The target is an OB domain-containing protein from the Parcubacteria group.

Target sequence: MKHIGETASVRGVLVDAYTSASGTVFLDFCKNYKTCPFSGVIFADDAEQFGDLSRYAGTSITLTGKIVSYEGRAEIVLSSPSQLSQ

Starting nanobody, numbered sequentially along its chain: QVQLQESGGGLVQAGGSLRLSCAASGSTFSIKEMGWYRQAPGKLRELVAAISSRGIINYADSVKGRFTISRDNAKNTVYLQMNSLKAEDTAVYYCNALRYTEDTLTDYWGQGTQVTVSS

Co-folded model of the target and the binder:
């Protein structure tokens, strides 16, 4: 996976902010998240800081953060709302 | 690496209780959450309960009020207290840990422990 471990900014149209049953939030930028090369991830410990992320659905947003590998896909981990901008 | 060892499964009558334990060993300091999932025959694996490193807890609706997840940080162990058990709780229960390092987010799974609820 290119640039794992680097800090990057990625911009896209948010399709969905999905909260898993365990409380981890995924920010999906594709209609089929399984085929999407990229998503954002917010751990349960940090999710309350972000408020209602559904307000961003259908809008273009920028995520800035470290790129990590999860199940063969690139993710940007967000721990603060400052990492998300319109 | 993280190794997870479940214990506490078994056969119990409906209305009874069981307590599952999952001991984590290895590189445990970077675990972001631990939890319990279950899979019954012909069903998809589903969350039962999860607890984050800061103590945020989430339960499946089907177990709320009956099951309690807790954690002993000194032993790196999570517990699932299962009360008022029903036949539909019969499943293999798997411990899960989500570990985050600088570059990698990884799920670890235990081998599973069978819980069987009889009437």
């Amino acid at each position: 996976m290119k640039h794992i471990g680097e800090t990057a900014s990625v911009r896209g149209v948010l399709v969905d902010a999905y909260t898993s049953a365990s409380g981890t939030v995924f920010l999906d930028f594709c209609k089929n998240y399984k085929t999407c090369p990229f998503s954002g991830v917010i751990f349960a410990d940090d999710a309350e800081q972000f408020g209602d992320l559904s307000r961003y659905a259908g809008t273009s947003i920028t995520l800035t953060g470290k790129i990590v590998s999860y199940e063969g896909r690139a993710e940007i981990v967000l721990s603060s709302p400052s990492q998300l901008s319109q | 690496q993280v190794q997870l060892q479940e214990s506490g499964g078994g056969l119990v009558q409906a209305g009874g209780s069981l307590r599952l334990s999952c001991a984590a060993s290895g590189s445990t300091f970077s675990i972001k959450e631990m939890g319990w999932y279950r899979q019954a025959p012909g069903k998809l694996r589903e969350l039962v309960a999860a607890i984050s490193s800061r103590g945020i807890i989430n339960y499946a609706d089907s177990v709320k009020g009956r099951f309690t997840i807790s954690r002993d940080n000194a032993k790196n162990t999570v517990y699932l207290q299962m009360n008022s058990l029903k036949a539909e709780d019969t499943a293999v229960y798997y411990c899960n840990a989500l570990r985050y390092t600088e570059d990698t987010l990884t799920d670890y799974w235990g081998q599973g422990t069978q819980v069987t609820v009889s009437s």

All structures and binding effects here are computed estimates that experiments would have to confirm.

## S52A

Is the S52A design predicted to bind more strongly than the starting nanobody, our template? No, more weakly. The mutation removes a hydroxyl from CDR2, but neither version has a reliable pose, so contacts cannot tell us why.

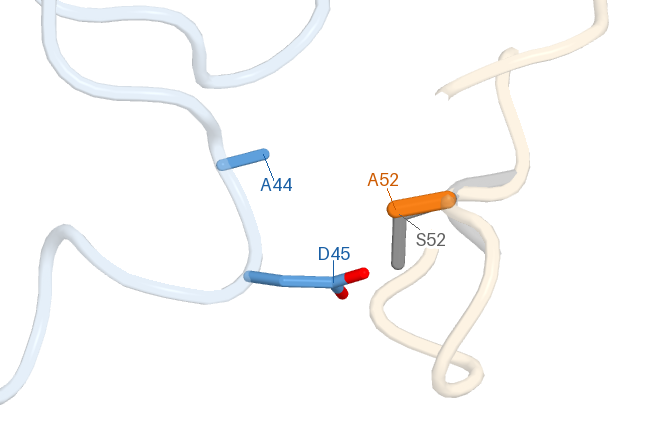
S52A near target A44 and D45, with the old side chain gray, the new one orange and the target's residues blue. Here and below, any dashes link polar atoms that lie close in one sampled model; the text counts only contacts that most of the models share.

## T104R and D107E

With T104R and D107E in CDR3, does the predicted hold on the target stay as good? No, it weakens. One mutation adds a positive charge and the other lengthens an acid. With no dependable pose, neither can be singled out.

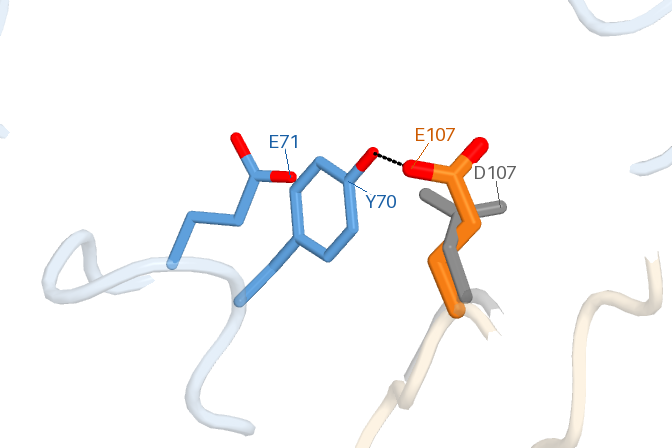
D107E with target Y70 and E71.

## L98V

Is L98V expected to bind worse than the template? Yes, worse. Valine shortens this hydrophobic CDR3 side chain. Reach may matter here, though the binder's placement is too uncertain to say.

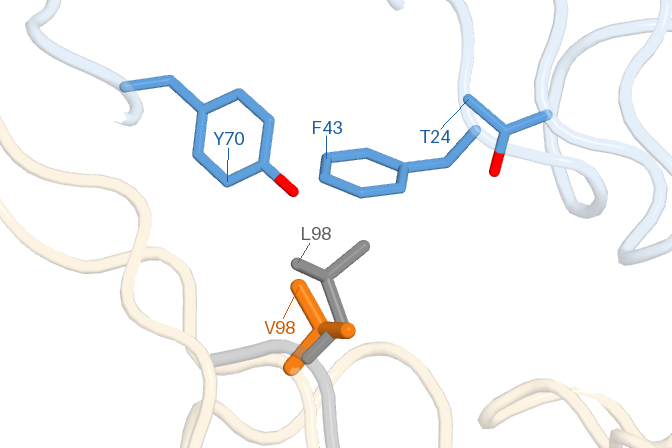
L98V with target T24, F43 and Y70.

## L105M

Does L105M strengthen predicted binding? No, the two designs are about equivalent. Flexible methionine keeps this CDR3 position hydrophobic and similar in size, which may explain the tolerance. The pose remains unsettled, and the template keeps leucine.

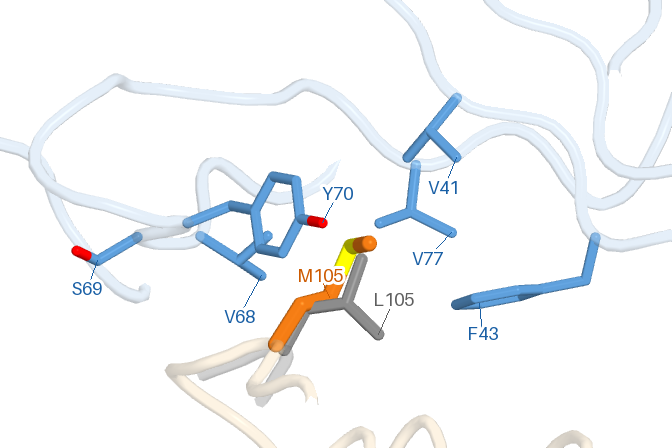
L105M with target V41, F43 and Y70.

## L105F

Does L105F hold on as well as the template in the model? No, less well. A rigid ring may be harder to accommodate than leucine or methionine, although no trustworthy pose confirms this.

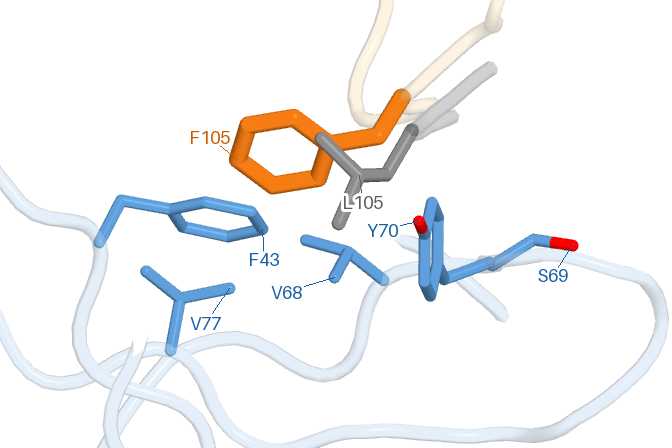
L105F with target F43, V68 and Y70.

## N58V

Is predicted binding worse with N58V? Yes, it is. This CDR2 position trades a hydrogen-bonding amide for a nonpolar branch, and again we have no reliable contacts to consult. The starting sequence remains the template.

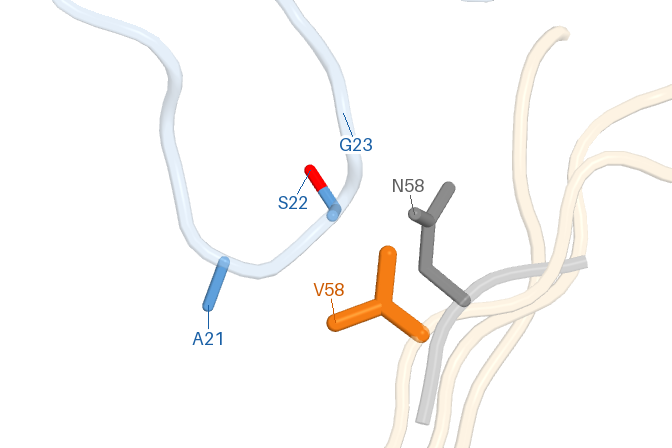
N58V with target A21, S22 and G23.

## D103Y

Is D103Y a stronger predicted binder than the template? Yes, stronger, and a credible pose appears for the first time. In CDR3, Y103 lies against target I4 and G5, while its backbone hydrogen-bonds to that of target S69.

A neutral ring plausibly suits this uncharged patch better than aspartate, which is costly to pull out of water. We cannot tell whether gaining the ring or losing the charge matters more. This design becomes the template.

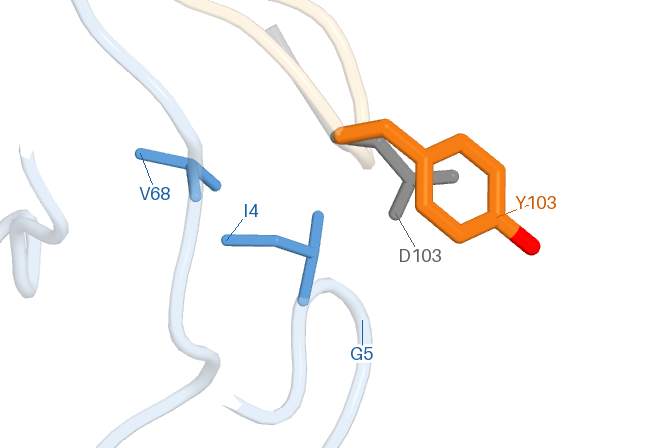
D103Y with target I4, G5 and V68.

## L98F and Y103A

Does the modelled grip survive L98F and Y103A together in CDR3? No, it is far weaker, and the pose becomes unreliable. In the template, L98 rests on target F43 and Y103 covers target I4 and G5. Phenylalanine may crowd the first site, or alanine may leave the second bare. The pair cannot distinguish these explanations.

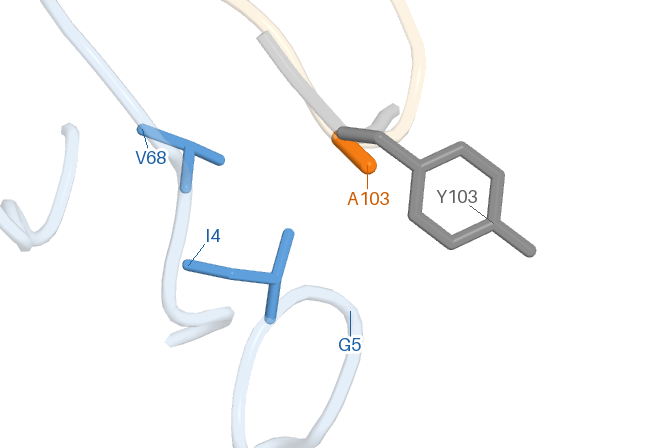
Y103A with target I4, G5 and V68.

## S52N and L105Q

Do S52N in CDR2 and L105Q in CDR3 worsen predicted binding? Yes, greatly, leaving no dependable pose. The template's S52 hydrogen-bonds to target D45. Its L105 sits against target V41, F43 and Y70, with a backbone-to-backbone hydrogen bond to S69. A polar glutamine seems ill suited to that oily surface, but the larger asparagine could also disturb the bond to D45.

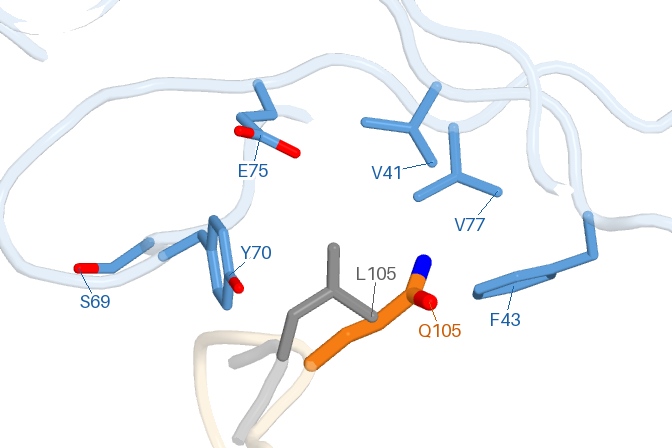
L105Q, laid onto the earlier design's pose, with target V41, F43 and Y70.

## S53R and R54K

Do S53R and R54K in CDR2 make a stronger predicted binder? Yes, stronger, and both enter the template. S53 hydrogen-bonds to target D45, whereas R53 does so through the backbone. K54 keeps the backbone hydrogen bond and packing that R54 makes with D45.

The loop gains positive charge beside an acidic residue, which may help. No salt bridge appears, however, and neither mutation can take the credit alone.

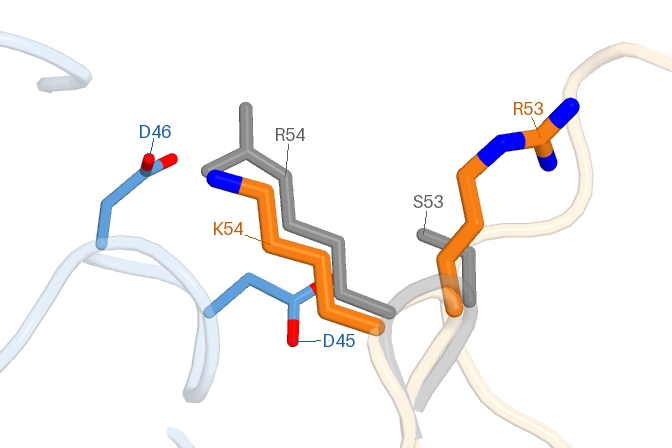
S53R and R54K with target D45 and D46.

## K54R and N58V

With K54R and N58V in CDR2, is the nanobody expected to hold on as well? No, far less well, and its placement becomes uncertain. In the template, K54 meets target D45, while N58 touches target S22 and hydrogen-bonds to its backbone.

Valine cannot make that bond. Since N58V also hurts on its own, and R54 is compatible with an earlier reliable pose, valine is the likelier cause, though this is unproven.

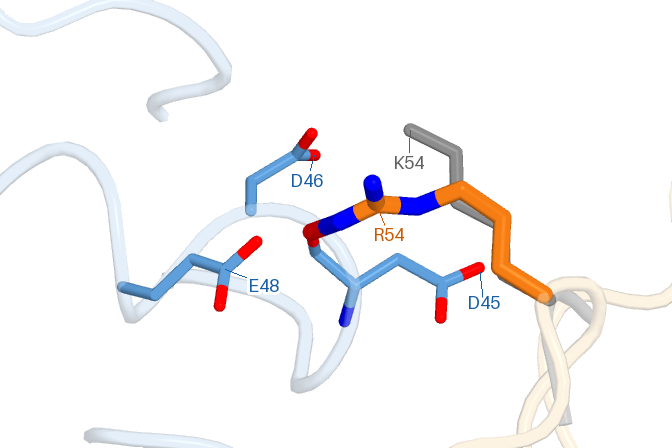
K54R with target D45, D46 and E48.

## S52G and L105F

Is the design with S52G in CDR2 and L105F in CDR3 a worse predicted binder? Yes, far worse, with no credible pose. Glycine removes the hydroxyl available to bond with target D45. Phenylalanine puts a bulky ring where L105 fits against target F43 and Y70. Changes at each position have already been unfavorable alone, so both may contribute.

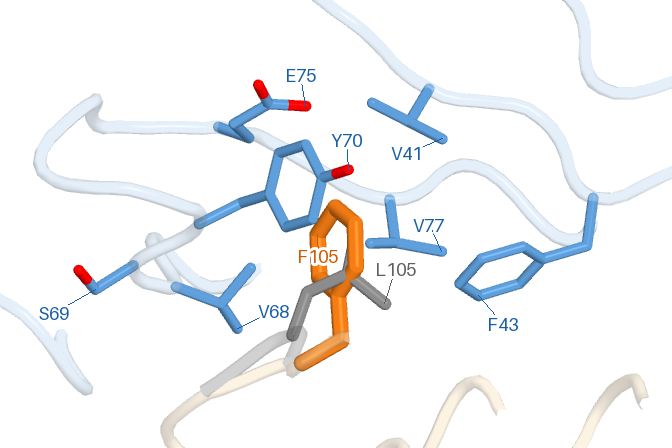
L105F with target V41, F43 and Y70.

## K32T and T101V

Do K32T in CDR1 and T101V in CDR3 strengthen modelled binding? No, it is much weaker, and the pose is no longer trustworthy. The template's K32 leans on target F43, while T101 only grazes target V68. Lysine's long hydrocarbon stem can cover a ring that threonine may not reach, although T101V could also alter the loop's shape.

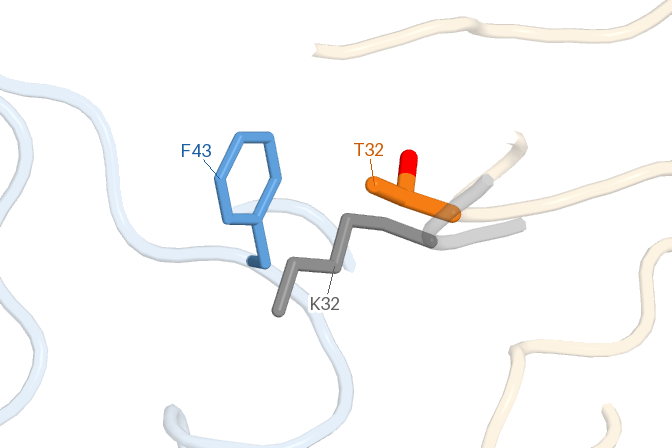
K32T with target F43.

## I56F and Y100N

Does the nanobody keep its predicted hold with I56F in CDR2 and Y100N in CDR3? No, it holds on less well. I56 touches target A44, whereas F56 lies against D45. Y100 spans target F43, V68 and V77, whereas N100 reaches only F43. A ring beside an acid, or an amide on a hydrophobic patch, could each be the poorer match.

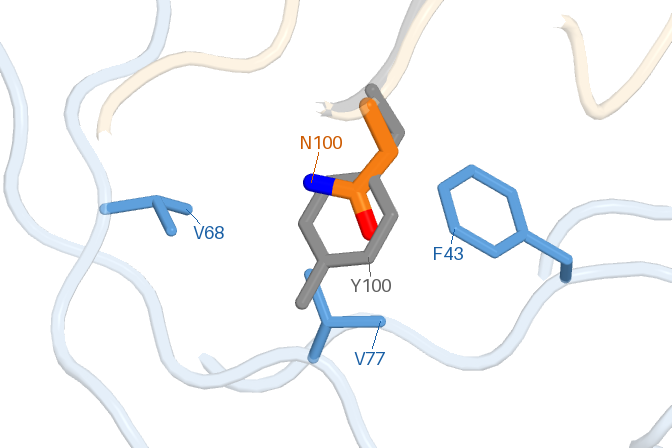
Y100N with target F43, V68 and V77.

## L105I

Is L105I in CDR3 predicted to bind worse? No, better, so it joins the template. Like leucine, isoleucine contacts target F43 and Y70 and keeps the backbone bond to S69, but it also reaches V41, V68 and V77.

The two side chains are isomers, so branching nearer the backbone probably fits this hydrophobic surface better. The gain comes even though binder E33 loses a hydrogen bond to target T24.

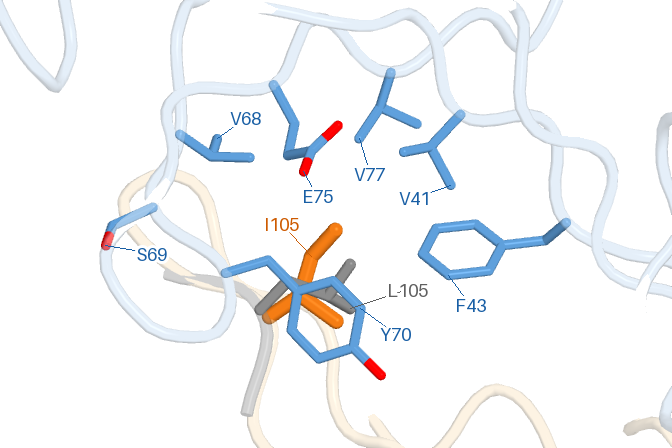
L105I with target V41, F43, V68, Y70 and V77.

## K54Q

Is K54Q in CDR2 expected to be a stronger binder? No, it is about equivalent, and lysine stays. Glutamine preserves both the backbone hydrogen bond and the packing with target D45. A positive charge therefore seems dispensable at this position.

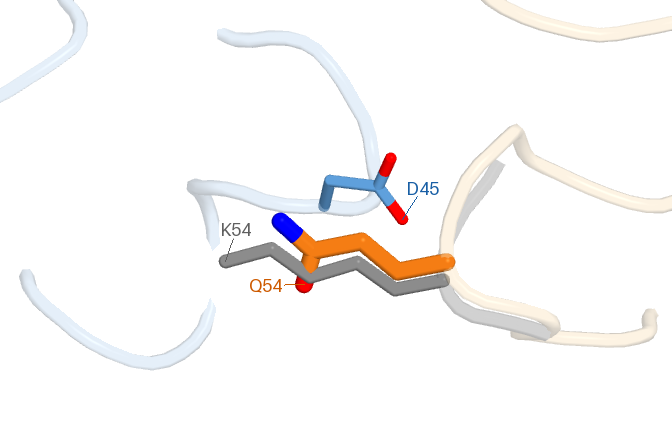
K54Q with target D45.

## E33T

Does E33T in CDR1 hold on as well in the model? Yes, and even better, making it the new template. E33 hydrogen-bonds to target S22, whereas T33 merely brushes S22 and A44. The contacts alone do not explain the gain. Perhaps burying a charged glutamate costs more than its hydrogen bond repays.

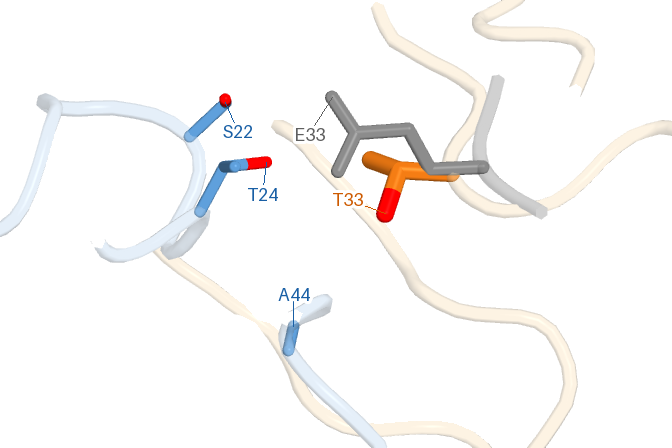
E33T with target S22, T24 and A44.

## Y100L and Y103N

Do Y100L and Y103N in CDR3 make predicted binding worse? No, it improves, and both are carried forward. L100 keeps target F43 but gives up V68 and V77. N103 keeps target I4 and the backbone bond to S69 but lets go of G5.

Elsewhere, binder L98 gains contact with target Y70, and binder E102 gains a backbone hydrogen bond to target K66. Smaller side chains may let the loop settle differently, though we cannot divide the credit. Neither tyrosine appears essential, and losing V68 and V77 at position 100 need not be harmful.

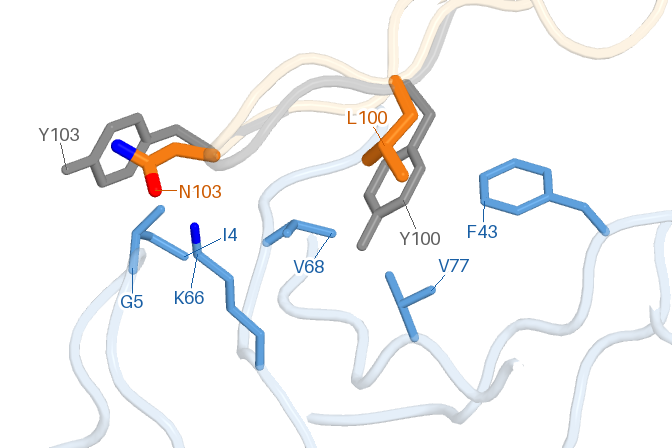
Y100L and Y103N with target I4, F43, K66 and V68.

## I105L

Does I105L, restoring the original CDR3 residue, strengthen predicted binding? No, it weakens it, so isoleucine stays. Leucine retains target F43, Y70 and the backbone bond to S69 but loses V41 and V68.

Binder L100 picks up target V68, yet L98 loses target Y70 and R53 loses its backbone bond to target D45. The preference for isoleucine thus holds in two backgrounds, supporting the idea that shape matters here.

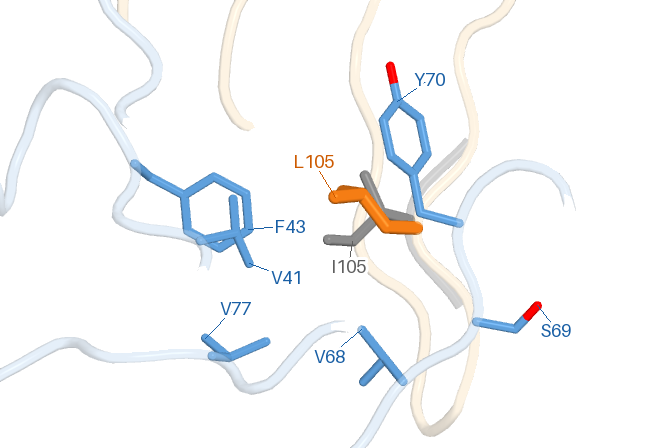
I105L with target V41, F43, V68 and Y70.

## What the target favors

The overall best design carries E33T, S53R, R54K, Y100L, D103N and L105I. It is predicted to bind far better than the starting nanobody, with a confidently modelled interface.

Final sequence: QVQLQESGGGLVQAGGSLRLSCAASGSTFSIKTMGWYRQAPGKLRELVAAISRKGIINYADSVKGRFTISRDNAKNTVYLQMNSLKAEDTAVYYCNALRLTENTITDYWGQGTQVTVSS

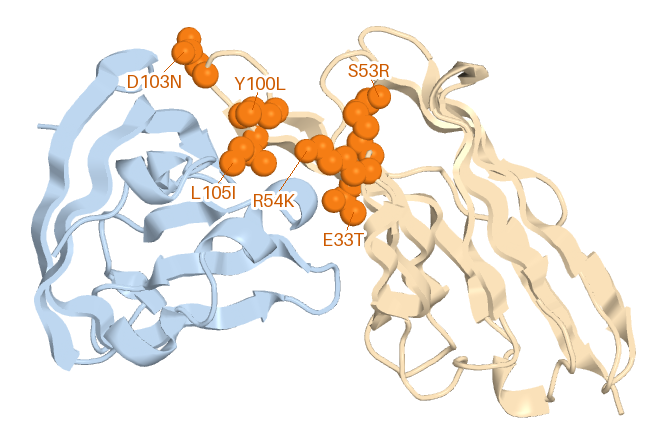
The whole final complex, with the target pale blue, the binder pale orange and side chains that differ from the start as orange spheres.

The predictions favor nonpolar cover for the target's surface around V41, F43, V68 and Y70. Binder I105 is central, with L98, L100 and the stem of K32 also gathering on F43. Position 105 does best with isoleucine, while phenylalanine is disfavored, as is glutamine in the one pairing tried. Position 98 prefers leucine to valine.

Backbone hydrogen bonds secure CDR3, linking binder 103 and 105 to target S69 and binder E102 to target K66. Position 103 does well with neutral asparagine or tyrosine against target I4. Binder D107 hydrogen-bonds to target Y70 but sits near the like-charged E71, a possible strain that remains unresolved.

Target D45 anchors CDR2 through a hydrogen bond from binder S52 and backbone bonds involving R53 and K54, where glutamine serves about as well as lysine. Target S22 rests against binder N58 and framework residues L47 and A50. The predictions favor keeping the small hydroxyl at 52 and the amide at 58, and avoiding the original acids at 33 and 103.